How does a small protein grip a surface that is part oily and part charged? This site on enamine/imine deaminase mixes alanines, a methionine and a tryptophan with acidic and basic side chains. Covering nonpolar groups is favorable, but taking water away from a charge is costly unless a partner replaces it.

The target's sequence: MHWSGKIYWTEHRTRGQAEASDDRRTEGHAVTVHRRIRPFNTRDTYPEQNLDNDLCQAVVANGTVYVRGQIGQDLDTSESVGIGDVAAQAEQAMANITMLLEEAGSRMEHLVKLTIYLVDPRYREAVYRTVGRWTKGVHPISTGVVVSALARPEWLCEIDAVAVIPEEEK

Our starting design, a helical minibinder of 73 residues: LAEEEIREVMERLRNGEISEDEAFDELFDIFKENLDGPKKIVYAYIIFKEFTEDPDFDPDEFVELIKELDAAN

This is the structural model for those sequences.
């Protein structure tokens, strides 16, 4: 089924956004050096797969943010975005990364590395043009690879990220 | 919201003065400065792609949809 942005926007513009959760733990004996951003279980996010894994959208450790691979899925609602449109999926993935970095106390300008997974080499130019708008002037490392498939058939690209939290903000 | 700037980009695109890619590069910079958050930029991109499928799109209609997007919580 082809998703239409005009119809989608009209039908969904009254939806709210869920706030990110913060899963920090501290104890007097040892200081936890990592923090979980948006923890979830795969049973809740991907119920049809019958998986039961406790994961996170991002983790902060030692001033570094590790962002789980993002796809064409709204980070708050879990709705698919841009089915059949790899550029739209990359837009959503980069928006998700931006949101997760900000929730972690970082920003896109502190991005260190992207890893970009594509299901077809013909998608490379469209995805990199999209990524380039979000990363203008940032100069992250980027590795792009073509894979046979991603975790669901509708996902045409997936992007993970690593960033740092600037020391002057500590 | 920079409505006149947005309208002028869309008019130049419709007149063939700039490409779709050039148009959204300019719009992206405007949206980054004027829309509240990255999710609104994704919605604006989707609206843009839908409008540019019809070469006779109405720039004023695009501006109105972006204004509605900007006002949404």
């Amino acid at each position: 089924m082809h998703w239409s942005g005009k119809i989608y926007w009209t039908e969904h513009r009254t939806r709210g956004q869920a706030e990110a959760s913060d899963d920090r733990r501290t104890e007097g004996h040892a200081v936890t050096v990592h923090r979980r951003i948006r923890p979830f279980n795969t049973r809740d996010t991907y119920p049809e797969q019958n998986l039961d894994n406790d994961l996170c959208q991002a983790v902060v450790a030692n001033g570094t943010v590790y962002v789980r691979g993002q796809i064409g899925q709204d980070l708050d609602t879990s709705e698919s975005v841009g089915i059949g449109d790899v550029a739209a999926q990359a837009e959503q993935a980069m928006a998700n990364i931006t949101m997760l970095l900000e929730e972690a106390g970082s920003r896109m300008e502190h991005l260190v590395k992207l890893t970009i997974y594509l299901v077809d080499p013909r998608y490379r130019e469209a995805v990199y043009r999209t990524v380039g708008r979000w990363t203008k002037g940032v100069h992250p490392i980027s590795t792009g690879v073509v894979v046979s498939a991603l975790a669901r058939p509708e996902w045409l690209c997936e992007i993970d990220a690593v960033a740092v939290i600037p020391e002057e903000e500590k | 919201l920079a409505e006149e700037e947005i309208r002028e980009v869309m008019e130049r695109l419709r007149n063939g003065e700039i490409s779709e890619d050039e148009a959204f590069d300019e719009l992206f910079d405007i949206f980054k400065e004027n829309l509240d958050g990255p999710k609104k930029i994704v919605y604006a991109y989707i609206i843009f792609k839908e409008f540019t499928e019809d070469p006779d799109f109405d720039p004023d209609e695009f501006v109105e949809l972006i204004k509605e997007l900007d006002a949404a919580n």

All structures and binding outcomes here are computed, and none has been checked by experiment. Each candidate adds mutations, always in the binder, to the best design so far.

## Candidate 1

We begin with F28I, D29E, P38F and I46Y. On helix 2, F28 rests against target R133 and W134, and D29 pairs with target K136. On helix 3, P38 touches target A95, T98, M99 and W134, and I46 meets target G5. Does the binder hold on any differently?

Yes, its predicted hold is far weaker, and no reliable pose emerges. Phenylalanine may crowd position 38, but any of the four could be responsible.

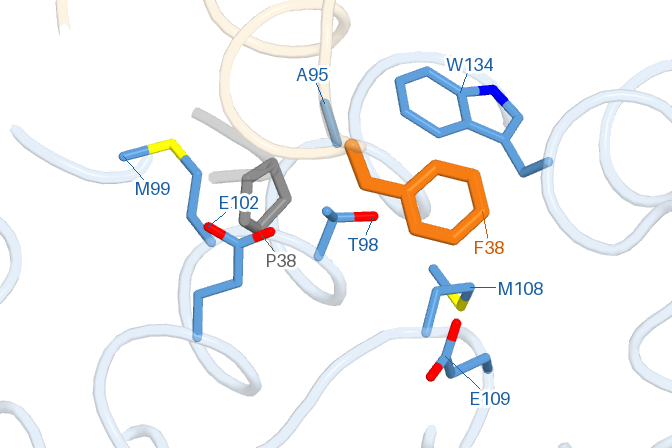
P38F near target A95, T98, M99 and W134, with the old side chain gray, the new one orange and target residues blue. The close-ups each come from a single predicted structure, whose polar contacts are dashed; a bond that most other predictions lack is treated as absent in the text.

## Candidate 2

On helix 2 of the starting design, F24 lies against target R133. Does F24Y weaken binding?

No, it strengthens predicted binding, so we keep it. Y24 still touches R133, and its added hydroxyl hydrogen-bonds to target E91, a plausible source of the gain.

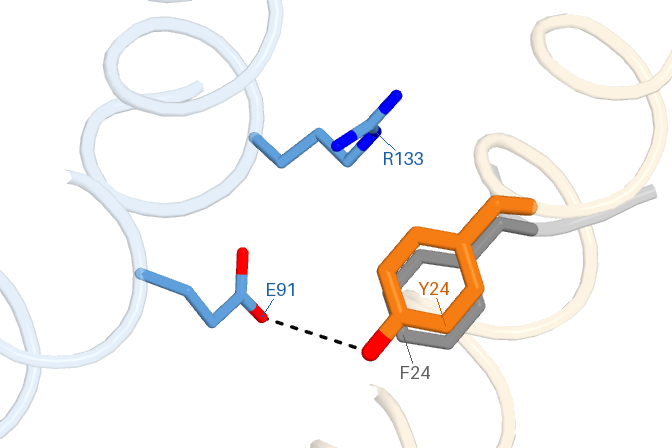
F24Y with target E91 and R133.

## Candidate 3

Next come E22D, P38A, I46Y and K49R. E22 has no steady partner, P38 sits on the patch around target A95, and I46 and K49 only graze target V81 and D85, respectively. Does this variant gain or lose affinity?

It gains predicted affinity, and all four mutations carry forward. D22 forms a salt bridge with target R129, and R49 with D85. Y46 contacts target W3, G5 and Y8 and hydrogen-bonds to Q92, while A38 gives up target M99. The new polar pairings probably help, though we cannot divide the credit.

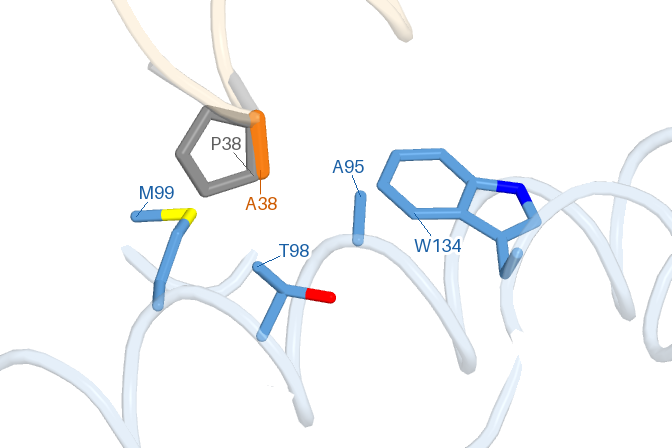
P38A with target A95, T98, M99 and W134, the old binder overlaid on the new pose.

## Candidate 4

K32 has no lasting contact, whereas K39, on helix 3, pairs with target D76. Would you expect tighter or looser binding with K32S and K39Y?

Far looser, the prediction says, with no dependable pose. Tyrosine cannot replace lysine's positive charge, which makes K39Y the likelier cause.

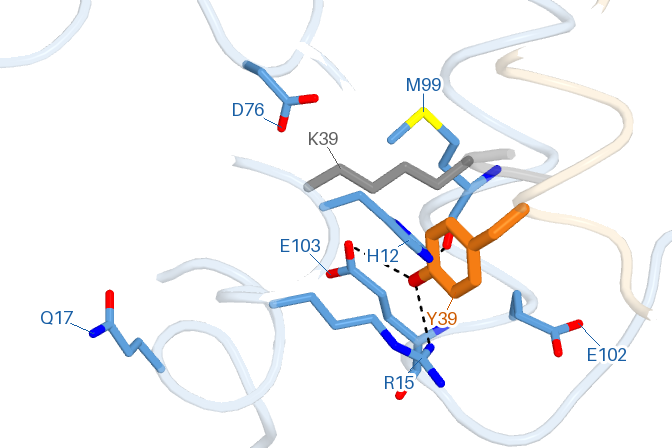
K39Y near target D76, M99, E102 and E103.

## Candidate 5

F28 covers target R133 and W134, while Y43 touches target Y8 and W9 and hydrogen-bonds to D74. If we swap in F28K and Y43Q, does the hold change?

Yes, the modelled hold is much weaker. K28 pairs with target E91 and keeps W134, but Q43 finds no steady partner, the binder shifts, and its D21 loses a salt bridge to target R129. The new charge pair apparently cannot repay these losses.

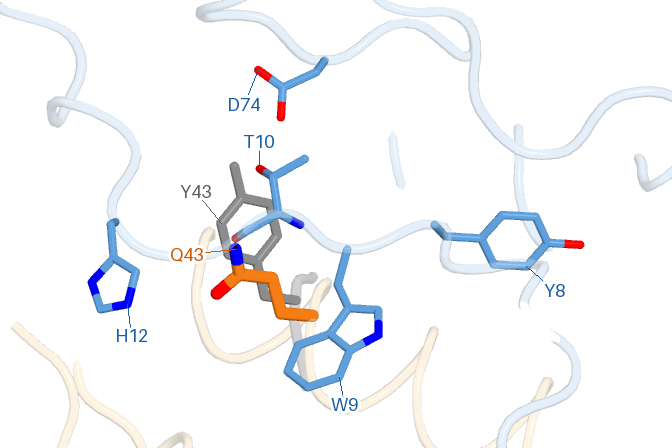
Y43Q near target Y8, W9 and D74.

## Candidate 6

F28W enlarges the ring lying on target R133 and W134, and D29S removes the charge facing target K136. Does this weaken binding?

Yes, predicted binding falls sharply. W28 keeps both neighbors, but S29 loses the salt bridge, and binder Y46 and I47 leave target Y8 and W9. The missing charge, the added bulk or both may be to blame.

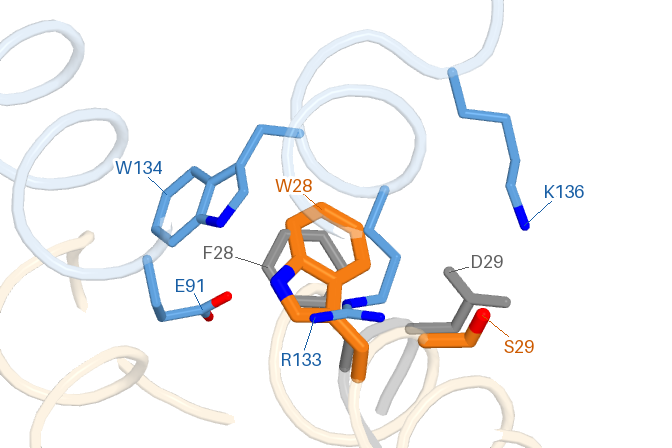
F28W and D29S with target E91, R133, W134 and K136.

## Candidate 7

A38 nestles against target A95, T98 and W134, and Y43 contacts target Y8, W9 and D74. Do A38L and Y43F raise or lower affinity?

They lower predicted affinity greatly, leaving the pose uncertain. Leucine may be too large here, and phenylalanine lacks the hydroxyl for bonding to D74.

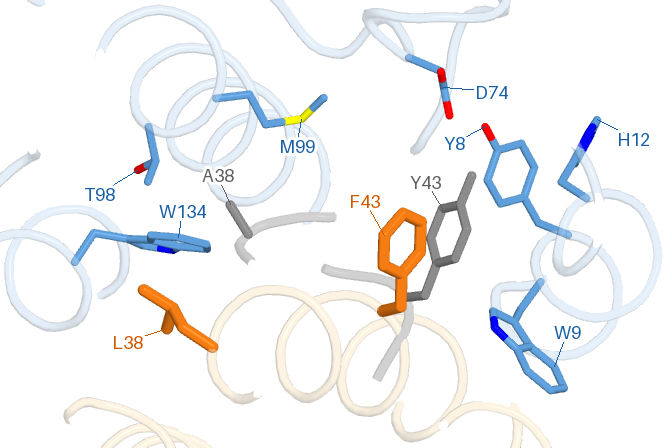
A38L and Y43F overlaid on the earlier pose, near target Y8, W9, D74, T98 and W134.

## Candidate 8

Y24 hydrogen-bonds to target E91 and leans on R133. Would reverting it with Y24F make binding tighter or looser?

Neither; predicted binding is about the same, and Y24 stays. F24 keeps R133 without the hydrogen bond, while binder Y46 trades target Y8 for V81. The hydroxyl seems to matter less here than it did in the starting design.

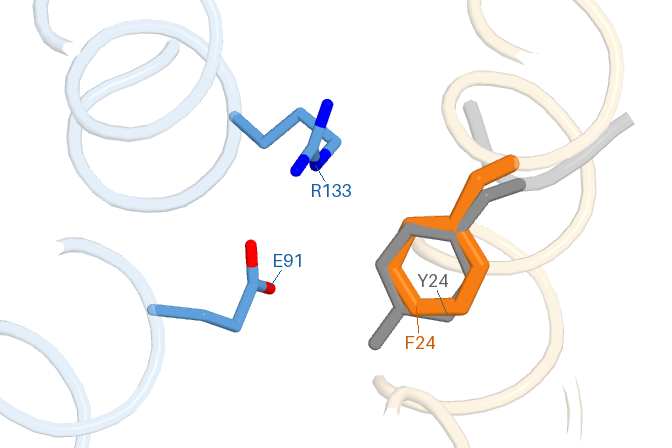
Y24F with target E91 and R133.

## Candidate 9

K39 pairs with target D76, and Y43 engages target Y8, W9 and D74. With K39R and Y43N, does the binder hold on differently?

Yes, it is predicted to hold on better, and becomes the best design so far. N43 makes no steady contact, but R39 bridges both D74 and D76 and lies against target M99. Arginine's broad charged group can span neighboring carboxylates, which may outweigh losing the tyrosine.

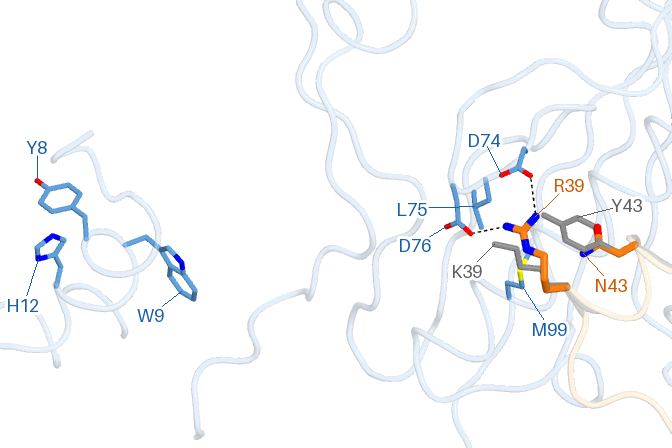
K39R and Y43N with target Y8, W9, D74, D76 and M99.

## Candidate 10

Now consider D21S, Y24T, D25L and V42M. Both aspartates pair with target R129, and D25 also with R133. Y24 contacts target E91 and R133, and V42 sits against target E91, Q92 and A95. Do these mutations weaken binding?

Yes, severely in the prediction, which yields no trustworthy pose. Depriving the target's arginines of acidic partners is a likely cost, though the size changes could also matter.

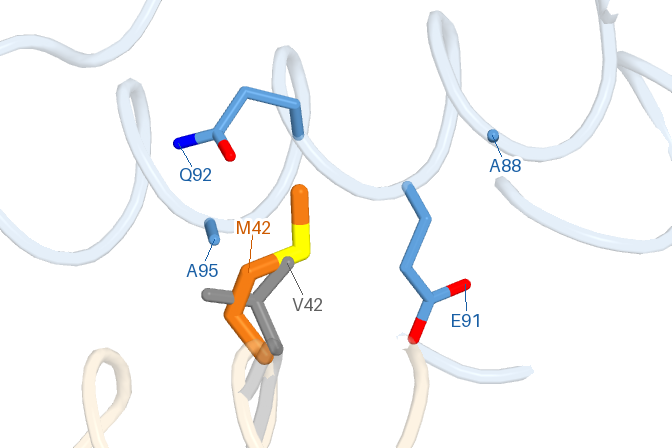
V42M overlaid on the earlier pose, near target A88, E91, Q92 and A95.

## Candidate 11

D25 pairs with target R129 and R133, F28 covers target R133 and W134, K32 has no steady partner, and Y45 rests on target A88 and E91. Is affinity gained or lost with D25W, F28L, K32V and Y45Q?

Much of the predicted affinity is lost, and the binder cannot be placed reliably. Removing a charge and two contacting rings together probably disrupts too much.

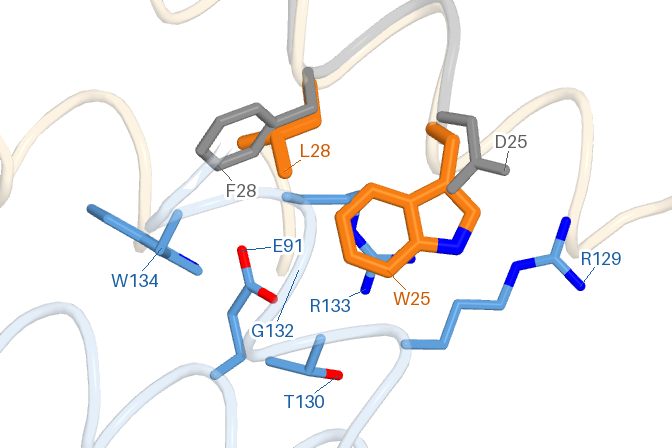
D25W and F28L overlaid on the earlier pose, near target R129, R133 and W134.

## Candidate 12

F28K replaces the ring on target R133 and W134, and Y45F trims the tyrosine beside target A88 and E91. Would you say this variant binds more tightly or more loosely?

Much more loosely, as modelled, with no settled pose. F28K has now appeared in two large losses, making it the stronger suspect.

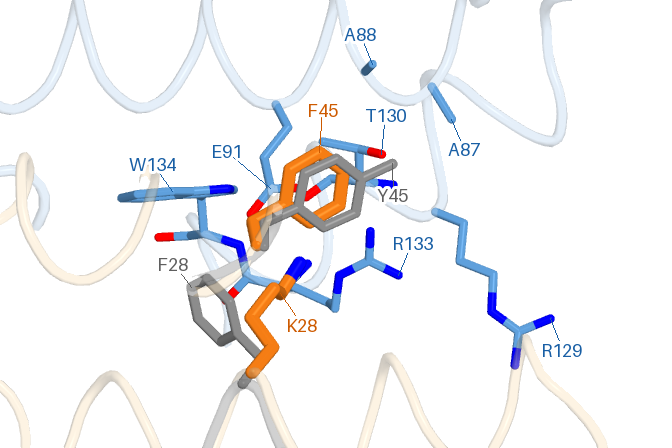
F28K and Y45F overlaid on the earlier pose, near target A88, E91, R133 and W134.

## Candidate 13

D22 pairs with target R129, and A38 fits against target A95, T98 and W134. If we introduce D22W and A38L, does the grip change?

Yes, the computed grip is far weaker. W22 has no steady contact, and L38 exchanges A95 for target M99. The binder shifts, its I41 leaving W134 and its Y24 and V42 losing packing against target E91. Leucine may wedge the helix aside, compounding the lost salt bridge.

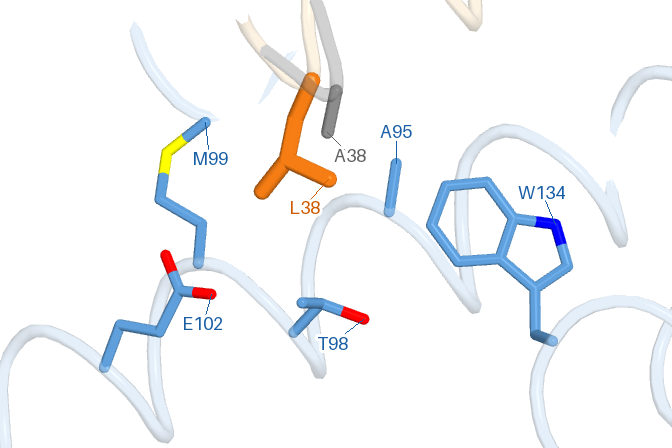
A38L near target A95, T98, M99 and W134, the old binder overlaid on the new pose.

## Candidate 14

F28 lies on target R133 and W134, and Y45 on target A88 and E91. Do the aliphatic replacements F28I and Y45L weaken binding?

Yes, predicted binding drops steeply, and no convincing pose remains. This suggests that at least one position needs a flat ring, which a branched hydrocarbon cannot imitate.

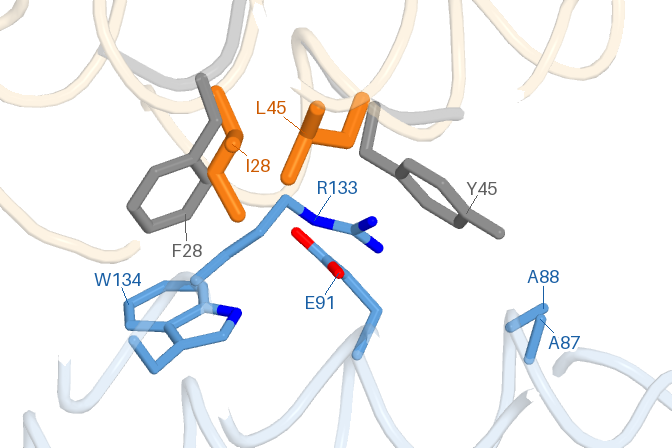
F28I and Y45L overlaid on the earlier pose, near target A88, E91, R133 and W134.

## Candidate 15

With R39 and N43 in the binder, Y24 presses against target E91 and R133 and hydrogen-bonds to E91. Does Y24F now gain or lose affinity?

Neither; predicted affinity is essentially unchanged, so we retain Y24. F24 loses E91 but keeps R133, which binder D25 now also packs against. The ring probably does most of this position's work.

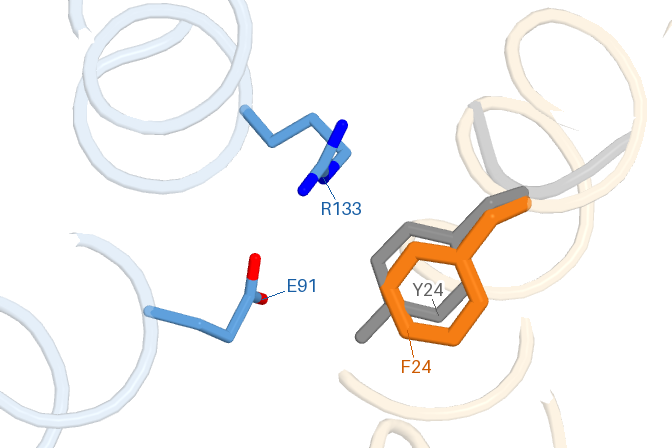
Y24F with target E91 and R133, the old binder overlaid on the new pose.

## Candidate 16

D29 pairs with target K136, while R39 bridges target D74 and D76 and touches M99. Would D29G with R39Q bind more tightly or more loosely?

Far more loosely, by prediction. Q39 keeps M99 and hydrogen-bonds to target Q92, but both positions lose their salt bridges. That likely explains the drop, and glycine may also destabilize helix 2.

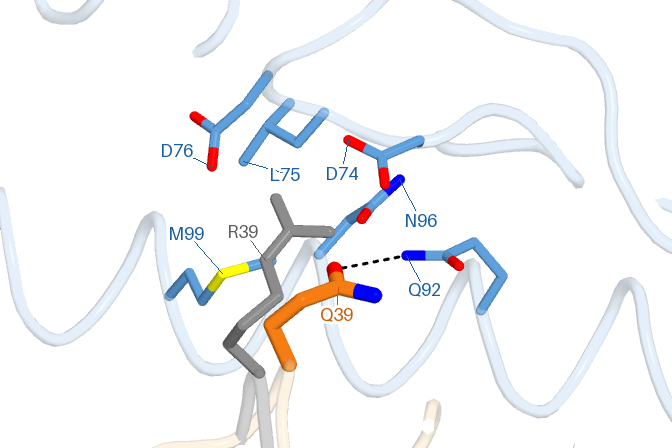
R39Q near target D74, D76, Q92 and M99.

## Candidate 17

R39M alone puts a long, neutral side chain where arginine meets target D74, D76 and M99. Does the binder hold on any differently?

Yes, its predicted hold weakens. M39 still touches M99, but the salt bridges vanish, and binder Y24 loses its packing against target E91. This points to the value of positive charge at position 39.

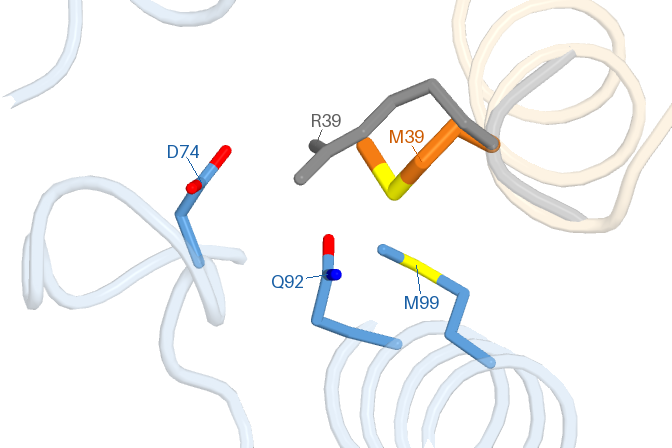
R39M with target D74, Q92 and M99, the old binder overlaid on the new pose.

## What this target wants

The best design overall is candidate 9, predicted to bind far better than the start. It carries E22D, F24Y, P38A, K39R, Y43N, I46Y and K49R: LAEEEIREVMERLRNGEISEDDAYDELFDIFKENLDGARKIVNAYYIFREFTEDPDFDPDEFVELIKELDAAN

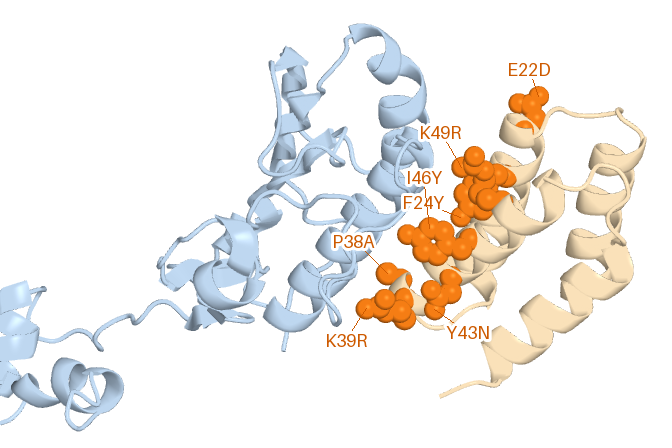
The final complex, with the target pale blue, the binder pale orange and side chains that differ from the start as orange spheres.

The predictions favor a nonpolar center flanked by matched charges. On helix 2, that means aspartates at 21, 22, 25 and 29 facing target R129, R133 and K136. Phenylalanine at 28 covers target R133 and W134, and position 24 suits an aromatic ring, with tyrosine matching or beating phenylalanine.

On helix 3, they favor a positive charge at 39, with arginine reaching target D74 and D76, and a small residue at 38. Binder I41, V42 and Y45 cover the surface around target W134, A95 and A88, while Y46 and R49 supply partners for target Q92 and D85. Position 43 can do without its ring, at least alongside R39.

The predictions argue against neutralizing position 39, stripping acids from helix 2, adding bulk at 38 or replacing F28 or Y45. Only the first of these warnings rests on an isolated mutation; the others are inferred from mutations made together.